Design review of a nanobody against an archaeal NusA-like protein

The site on the archaeal transcription elongation factor NusA-like protein posed a problem of mixed chemistry. Flexible, positively charged lysines lay beside nonpolar side chains and exposed backbone, so a binder had to cover greasy surface while accommodating polar groups that are costly to take out of water.

The target sequence, possibly a single domain of the protein, was: MEEIRMMNAVQQLTRVMPKDCIIEENLVSFLIPSKLMGKAIGKKAVNIKELENSLKKRVEFVAEYEKAEDVFANALEVNYLSSKKTDSKIVLNLNSISKAKVMKNNSRMKRVKELIKRNYGAELVIK

The starting binder, a nanobody of 117 residues, was: QVQLQESGGGLVQAGGSLRLSCAASGSTFLIFQRGWYRQAPGKQRELVAVIIGEDIDYADSVKGRFTISRDNAKNTVYLQMDSLRPEDTAVYYCNAEEYGFRVTEYWGQGTQVTVSS

All structures and binding effects described here were predicted by computation, and none was measured in a laboratory. Residues are numbered sequentially along each chain, not by an antibody scheme, and CDR1, CDR2 and CDR3 are the nanobody's binding loops. Each candidate carried mutations in the binder and was compared with the baseline from which it was made, the best design up to that point.

Candidate 1. Gly53→His put an imidazole ring in CDR2, where the glycine had only grazed target Gly38. Predicted affinity was lower, and the starting design remained the baseline. The complex could not be modelled reliably, so the histidine's contacts were unknown. A rigid ring may have been hard to fit so close to the target helix.

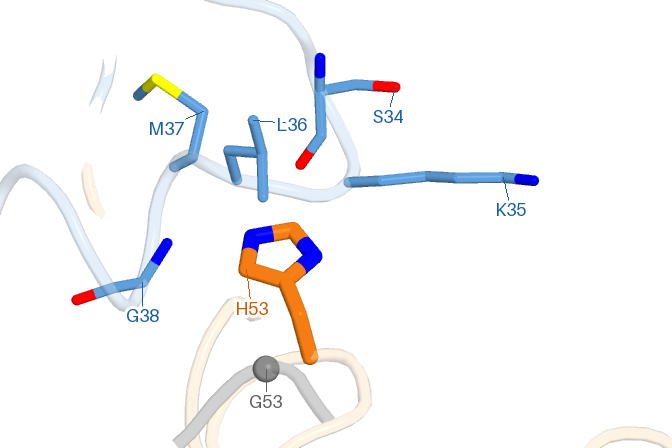
Gly53→His is shown with the old residue in gray, the new one in orange, and target residues including Lys35, Met37 and Gly38 in blue. Here and below, any dashes link polar atoms that lie close in one sampled model; the text follows the consensus of the predictions, so the two can differ.

Candidate 2. Gly100→Thr added a small, branched side chain in CDR3, at a position in marginal contact with target Glu77 and Arg108. The mutation was predicted to impair binding and was dropped. No dependable binding geometry emerged. Glycine allows backbone angles that threonine resists, and the loop may have needed that freedom to place its neighbors, Tyr99 and Phe101.

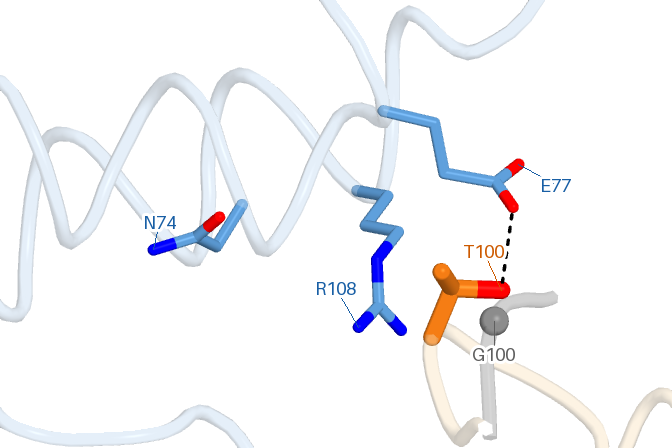
Gly100→Thr is shown near target Asn74, Glu77 and Arg108.

Candidate 3. Gly100→Tyr replaced the same glycine, at the edge of target Glu77 and Arg108, with a large aromatic residue. It came out behind in the prediction, and its placement on the target was uncertain. Since two very different side chains had both lost to glycine, limited room or a backbone constraint seemed the likely cause.

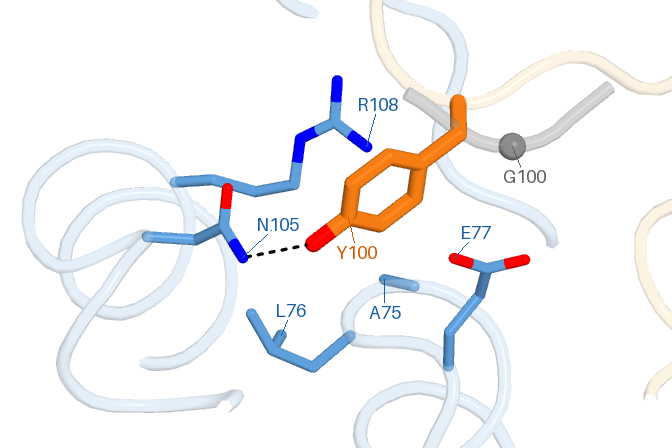
Gly100→Tyr is shown with target Leu76, Glu77, Asn105 and Arg108.

Candidate 4. Phe29→Leu, Asp57→Tyr and Phe101→Trp changed CDR1, CDR2 and CDR3 respectively. Phe29 had rested against target Asn74, and Asp57 had just reached target Lys43. Phe101 had lain against target Leu76, Glu77, Asn105 and Arg108, with its backbone hydrogen-bonded to Glu77. The predicted effect was negative, and none of the mutations was kept. Tryptophan might have been too large for the phenylalanine's place, but there was no trustworthy structure, and the three changes could not be separated.

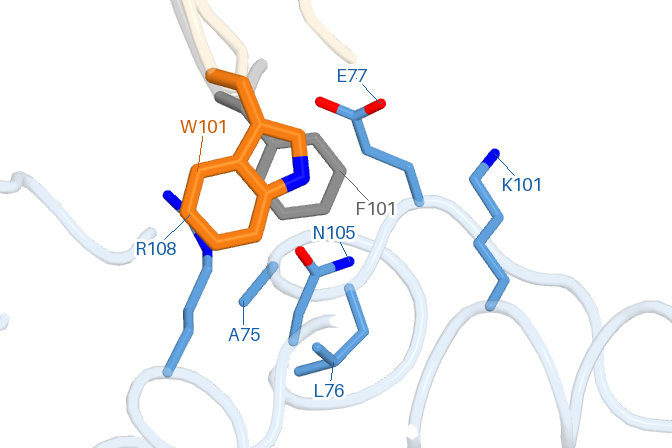
Phe101→Trp is shown among target Leu76, Glu77, Asn105 and Arg108.

Candidate 5. Asp57→Tyr, beside target Lys43, was combined with Tyr99→Trp and Glu105→Trp in CDR3. Tyr99 had sat in a nonpolar patch formed by target Met37, Ile41, Ile48 and Phe61 and had hydrogen-bonded to the Phe61 backbone, while Glu105 had formed a salt bridge with target Lys44. Predicted affinity was lower, so the baseline stood. The new contacts could not be established. Losing the tyrosine hydroxyl at position 99 and removing negative charges near the target lysines were both plausible costs.

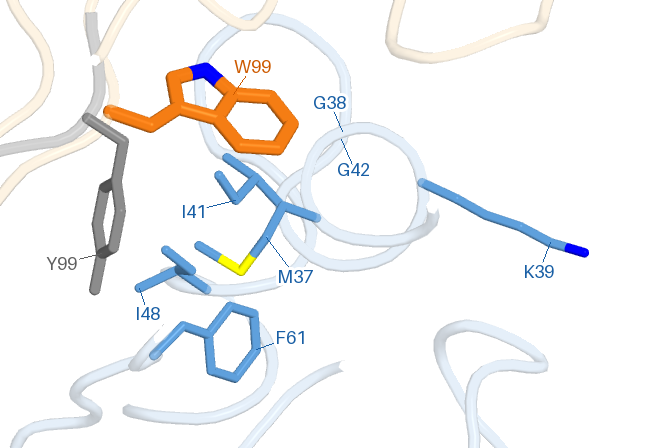
Tyr99→Trp is laid onto the earlier design's pose, with target Met37, Ile41, Ile48 and Phe61.

Candidate 6. Phe29→Met, Phe32→Ile and Phe101→Asn removed three aromatic rings. The first had contacted target Asn74, the second target Gly38 and Ile41, and the third the target surface around Leu76 and Arg108. Predicted affinity was about the same, and the baseline was retained. Met29 lay against target Glu77, and Ile32 kept the old contacts while adding target Met37. Asn101 gave up the ring's packing but preserved the backbone bond to Glu77, and both it and the binder's Gly100 backbone hydrogen-bonded to Arg108. Binder Leu30 traded Glu77 for Met37, and binder Glu97 lost its packing against target Lys44. New polar contacts may have roughly offset the lost aromatic surface.

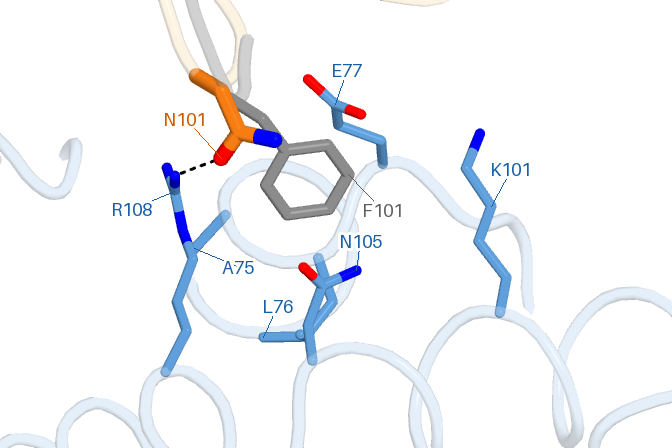
Phe101→Asn is shown with target Leu76, Glu77, Asn105 and Arg108.

Candidate 7. Phe29→Tyr, Phe32→Gly and Phe101→Leu altered the same rings, which in the baseline met the target near Asn74, Ile41 and Leu76 respectively. This combination was predicted to impair binding and was set aside. It gave no reliable model of the complex. Glycine at position 32 would have removed the nonpolar contact that isoleucine had preserved, although the other two mutations could also have contributed.

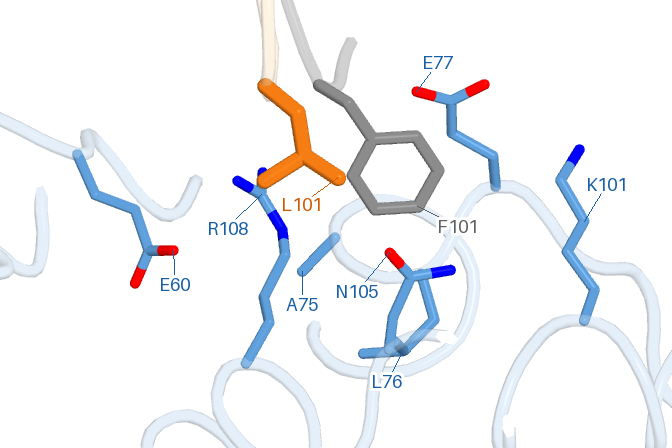
Phe101→Leu is overlaid on the earlier design's pose, near target Leu76, Glu77, Asn105 and Arg108.

Candidate 8. Ile52→Val shortened by one carbon a CDR2 side chain that had rested on target Gly38 and Lys43. Predicted affinity was higher, and this became the baseline. Val52 kept both contacts and added target Gly42. Binder Gln33 gained a hydrogen bond to the backbone of target Lys44 as binder Glu97 lost its own, and binder Phe32 lost contact with Gly38. The smaller side chain probably let the binder settle more comfortably against this target loop.

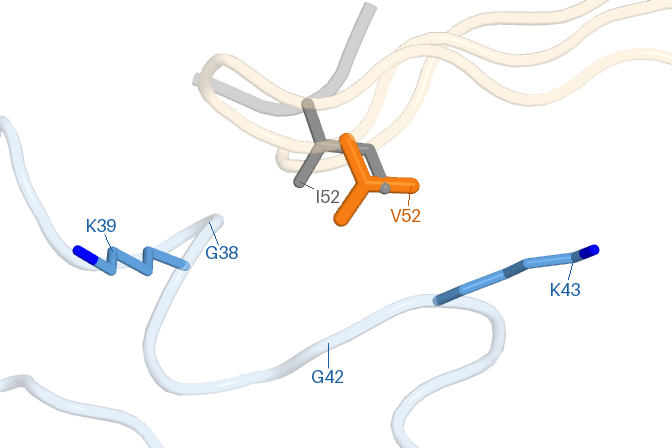
Ile52→Val is shown with target Gly38, Lys39, Gly42 and Lys43.

Candidate 9. Asp57→Gly, Gly100→Arg and Phe101→Trp were made together. In the new baseline, Asp57 formed a salt bridge with target Lys43, Gly100 skimmed target Glu77 and Arg108, and Phe101 held its original contacts around target Leu76. The candidate came out far behind in the prediction and was discarded. Its binding mode was unresolved. It had removed a salt bridge, put a positive charge near Arg108 and enlarged a well-surrounded ring, any of which could have mattered.

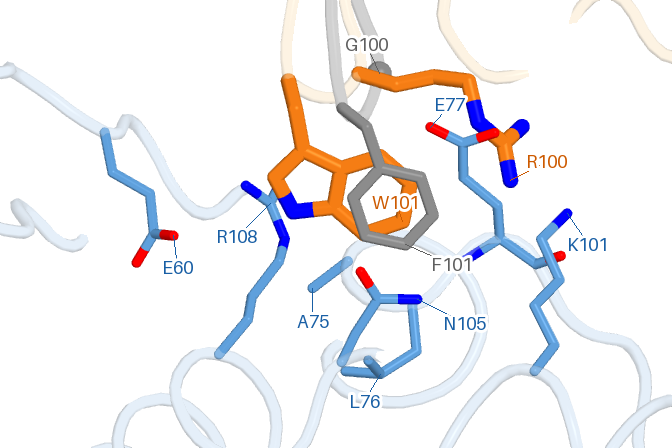
Phe101→Trp and Gly100→Arg are laid onto the earlier design's pose, with target Leu76, Glu77, Asn105 and Arg108.

Candidate 10. Gly53→Leu placed a branched, nonpolar side chain where the glycine had lightly touched target Gly38. The predicted effect was strongly negative, and glycine stayed. No credible arrangement of the complex was obtained. Taken with the histidine result, this suggested that the space beside the helix was poorly suited to bulky side chains.

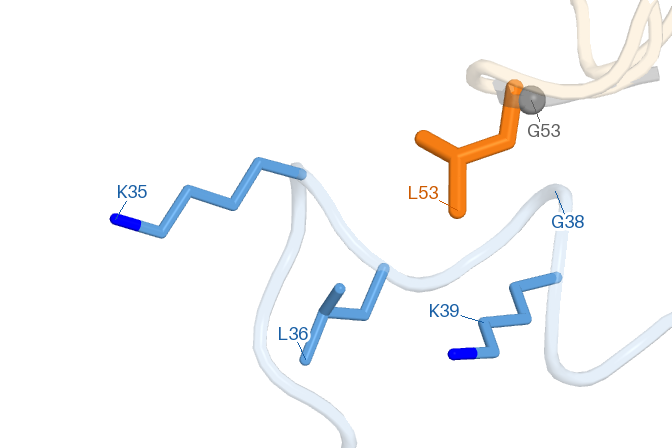
Gly53→Leu is shown beside target Lys35, Leu36, Gly38 and Lys39.

Candidate 11. Phe32→Leu exchanged the CDR1 ring lying on target Ile41 for a smaller aliphatic group. Predicted affinity was much lower, and the mutation was not kept. The modelling left the leucine's contacts undetermined. Isoleucine had been tolerated here in candidate 6, albeit with other mutations and on an earlier baseline, so side-chain shape or context may have mattered more than aromaticity itself.

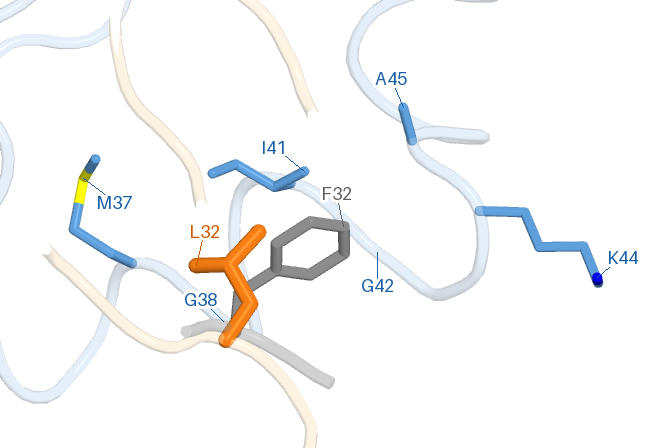
Phe32→Leu is shown with target Met37, Gly38, Ile41 and Ala45.

Candidate 12. Val52→Lys introduced a long, positively charged side chain where valine had fitted against target Gly38, Gly42 and Lys43. It was predicted to impair binding severely, so valine remained. Although the binder could not be placed with confidence, extra length in a snug space and repulsion from the nearby target lysines were reasonable explanations.

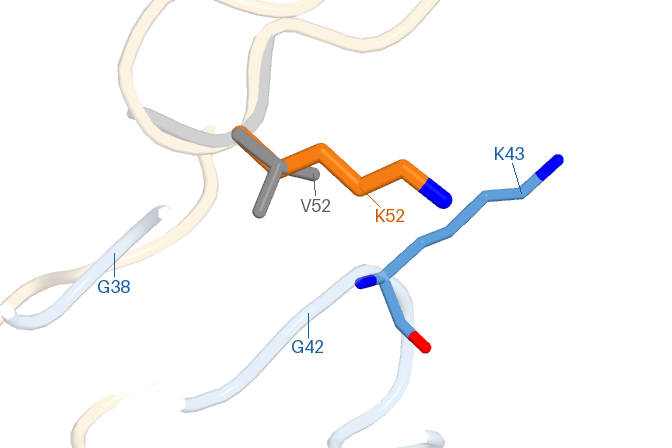
Val52→Lys is superimposed on the earlier design's pose, beside target Gly38, Gly42 and Lys43.

Candidate 13. Leu30→Met, Gly53→Asn and Glu97→Gln made one change in each loop. Leu30 had contacted target Asn74 and Glu77, Gly53 had brushed target Gly38, and Glu97 had lain against target Lys44 in a salt bridge. Predicted affinity was much higher, and all three mutations entered the baseline. Met30 now met target Met37. Asn53 hydrogen-bonded to the backbone of target Lys35 and Gly38 and nestled against Gly38 and Lys39, whereas Gln97 hardly reached Lys44. Binder Phe29 gained a backbone hydrogen bond to Asn74 and contact with target Glu77 and Val78. Meanwhile, binder Val52 lost target Gly42, and binder Glu105 lost its salt bridge to Lys44. A compact amide may have matched the exposed helix backbone as histidine and leucine had not, but no mutation could be credited alone.

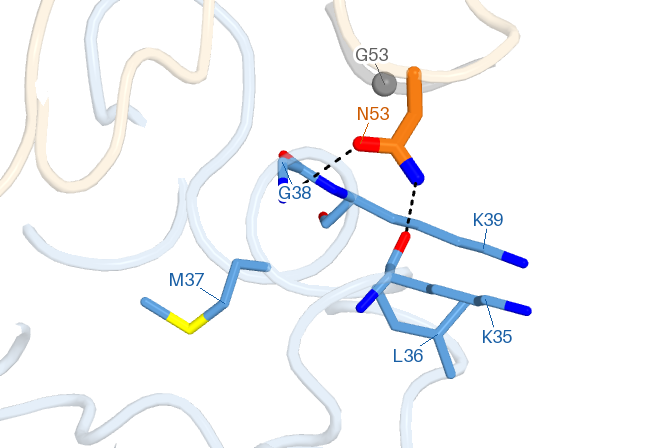
Gly53→Asn is shown with target Lys35, Gly38 and Lys39.

Candidate 14. Gln97→Trp put an indole ring at the CDR3 position where glutamine had made only faint contact with target Lys44. The candidate came out ahead in the prediction and became the baseline. Trp97 lay against Lys44, and further contacts formed between binder Gln33 and target Lys43, and from binder Phe32 and Val103 to target Ala45. Binder Asn53 lost its hydrogen bond to target Gly38. A broad aromatic face can cover a lysine's hydrocarbon stem and interact favorably with its charge, which may explain the gain.

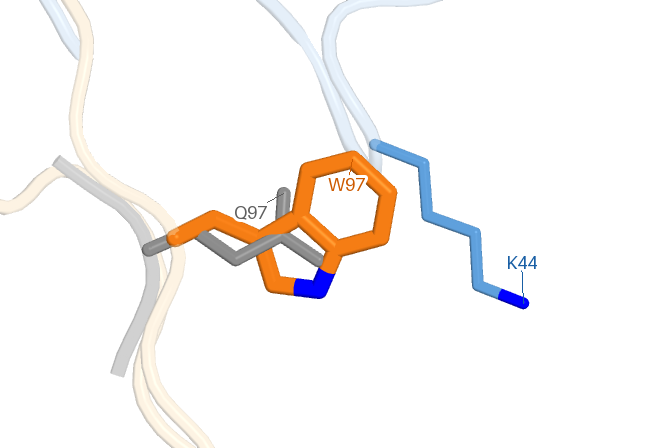
Gln97→Trp is shown beside target Lys44.

Candidate 15. Tyr99→Phe removed only the hydroxyl from the ring that sat among target Met37, Ile41, Ile48 and Phe61 and hydrogen-bonded to the Phe61 backbone. The predicted effect was large and negative, and tyrosine was retained. There was no dependable structure to inspect, but so small a chemical change pointed to the hydrogen bond as an anchor. Without it, the ring could have covered a polar backbone group while offering it no partner.

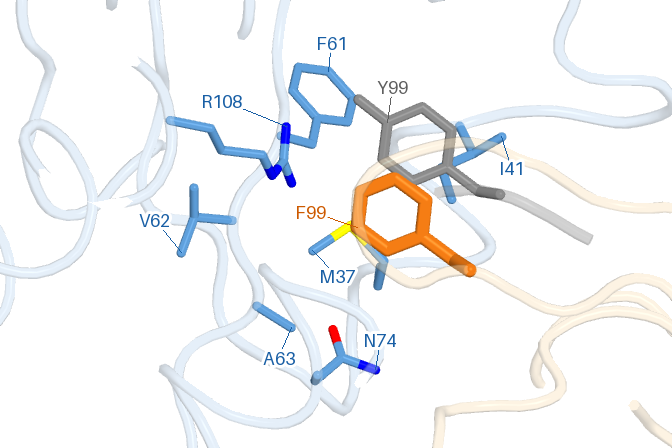
Tyr99→Phe is shown with target Met37, Ile41 and Phe61.

Candidate 16. Phe29→Val and Met30→Pro in CDR1 were combined with Trp97→Glu in CDR3. Phe29 had touched target Glu77 and Val78 and bonded through its backbone to target Asn74, Met30 had contacted target Met37, and Trp97 had covered target Lys44. Predicted affinity was far lower, and the baseline held. The contacts were too uncertain to interpret. Proline may have distorted CDR1, and all three replacements offered less nonpolar surface, but their shares of the loss were unknown.

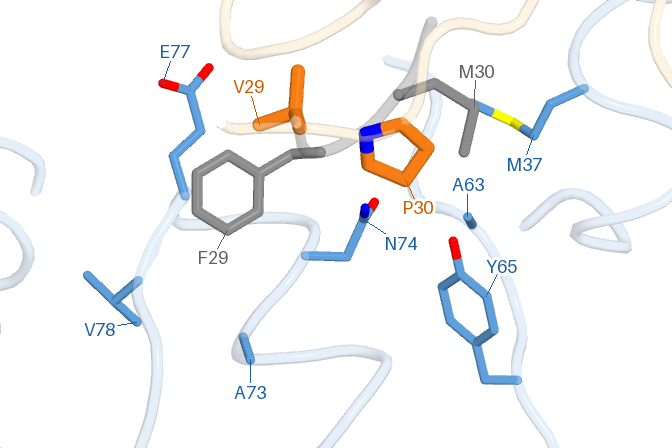
Phe29→Val and Met30→Pro are shown near target Met37, Asn74, Glu77 and Val78.

Candidate 17. Phe29→Leu changed only the residue that lay across target Glu77 and Val78 with its backbone bonded to target Asn74. It came out behind in the prediction and was not adopted. Leu29 still touched Glu77 but lost Val78 and the hydrogen bond, and binder Val52 lost contact with target Gly38. The ring's greater reach probably helped hold CDR1 in position.

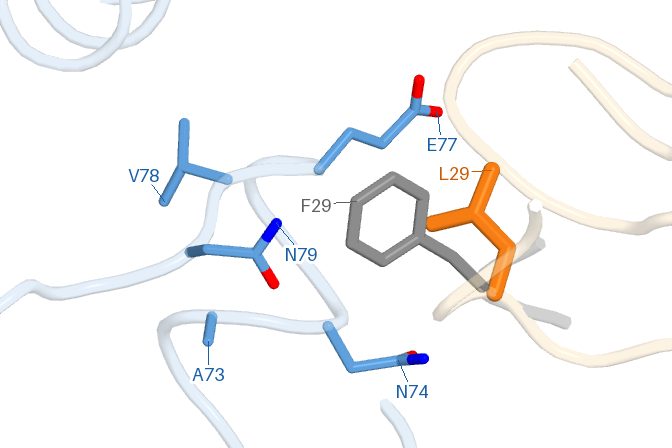
Phe29→Leu is shown with target Asn74, Glu77 and Val78.

The best design overall was candidate 14, whose predicted affinity was much higher than that of the starting nanobody and whose interface was modelled with confidence. Relative to the start, it carried Leu30→Met, Ile52→Val, Gly53→Asn and Glu97→Trp.

Its sequence was: QVQLQESGGGLVQAGGSLRLSCAASGSTFMIFQRGWYRQAPGKQRELVAVIVNEDIDYADSVKGRFTISRDNAKNTVYLQMDSLRPEDTAVYYCNAWEYGFRVTEYWGQGTQVTVSS

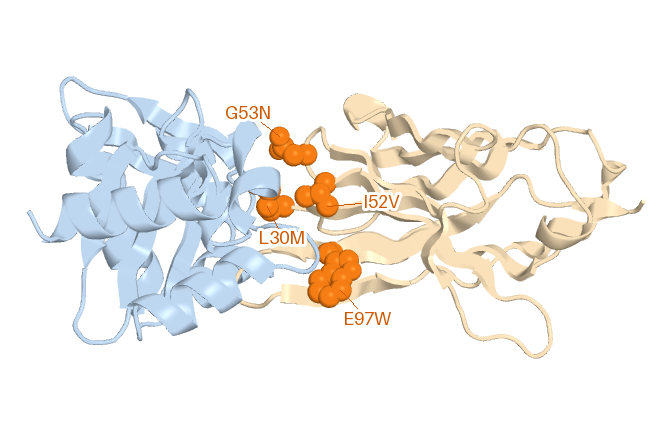
The whole final complex is shown with the target in pale blue, the binder in pale orange, and the side chains that differ from the start as orange spheres.

For this target, the predictions favored a binder anchored by CDR3. Position 99 called for tyrosine, with its ring on the nonpolar patch around target Ile41 and its hydroxyl bonded to the backbone of target Phe61. Glycine was preferred at 100. Phenylalanine at 101 covered the surface around target Leu76 and Arg108, although asparagine, which kept the backbone bond to target Glu77, was tolerated in one combination. In CDR1, the favored arrangement had phenylalanines at 29 and 32, with Met30 reaching target Met37.

Along the target's lysine-rich stretch, the predictions favored close fit and backbone hydrogen bonds: a small nonpolar valine at 52, amides at 33 and 53, and tryptophan at 97. Binder Asp57 kept a salt bridge with target Lys43, but those to target Lys44 appeared dispensable. The predictions argued against histidine or leucine at 53, lysine at 52, leucine at 29 or 32, the side chains tried at 100, and loss of the hydroxyl at 99.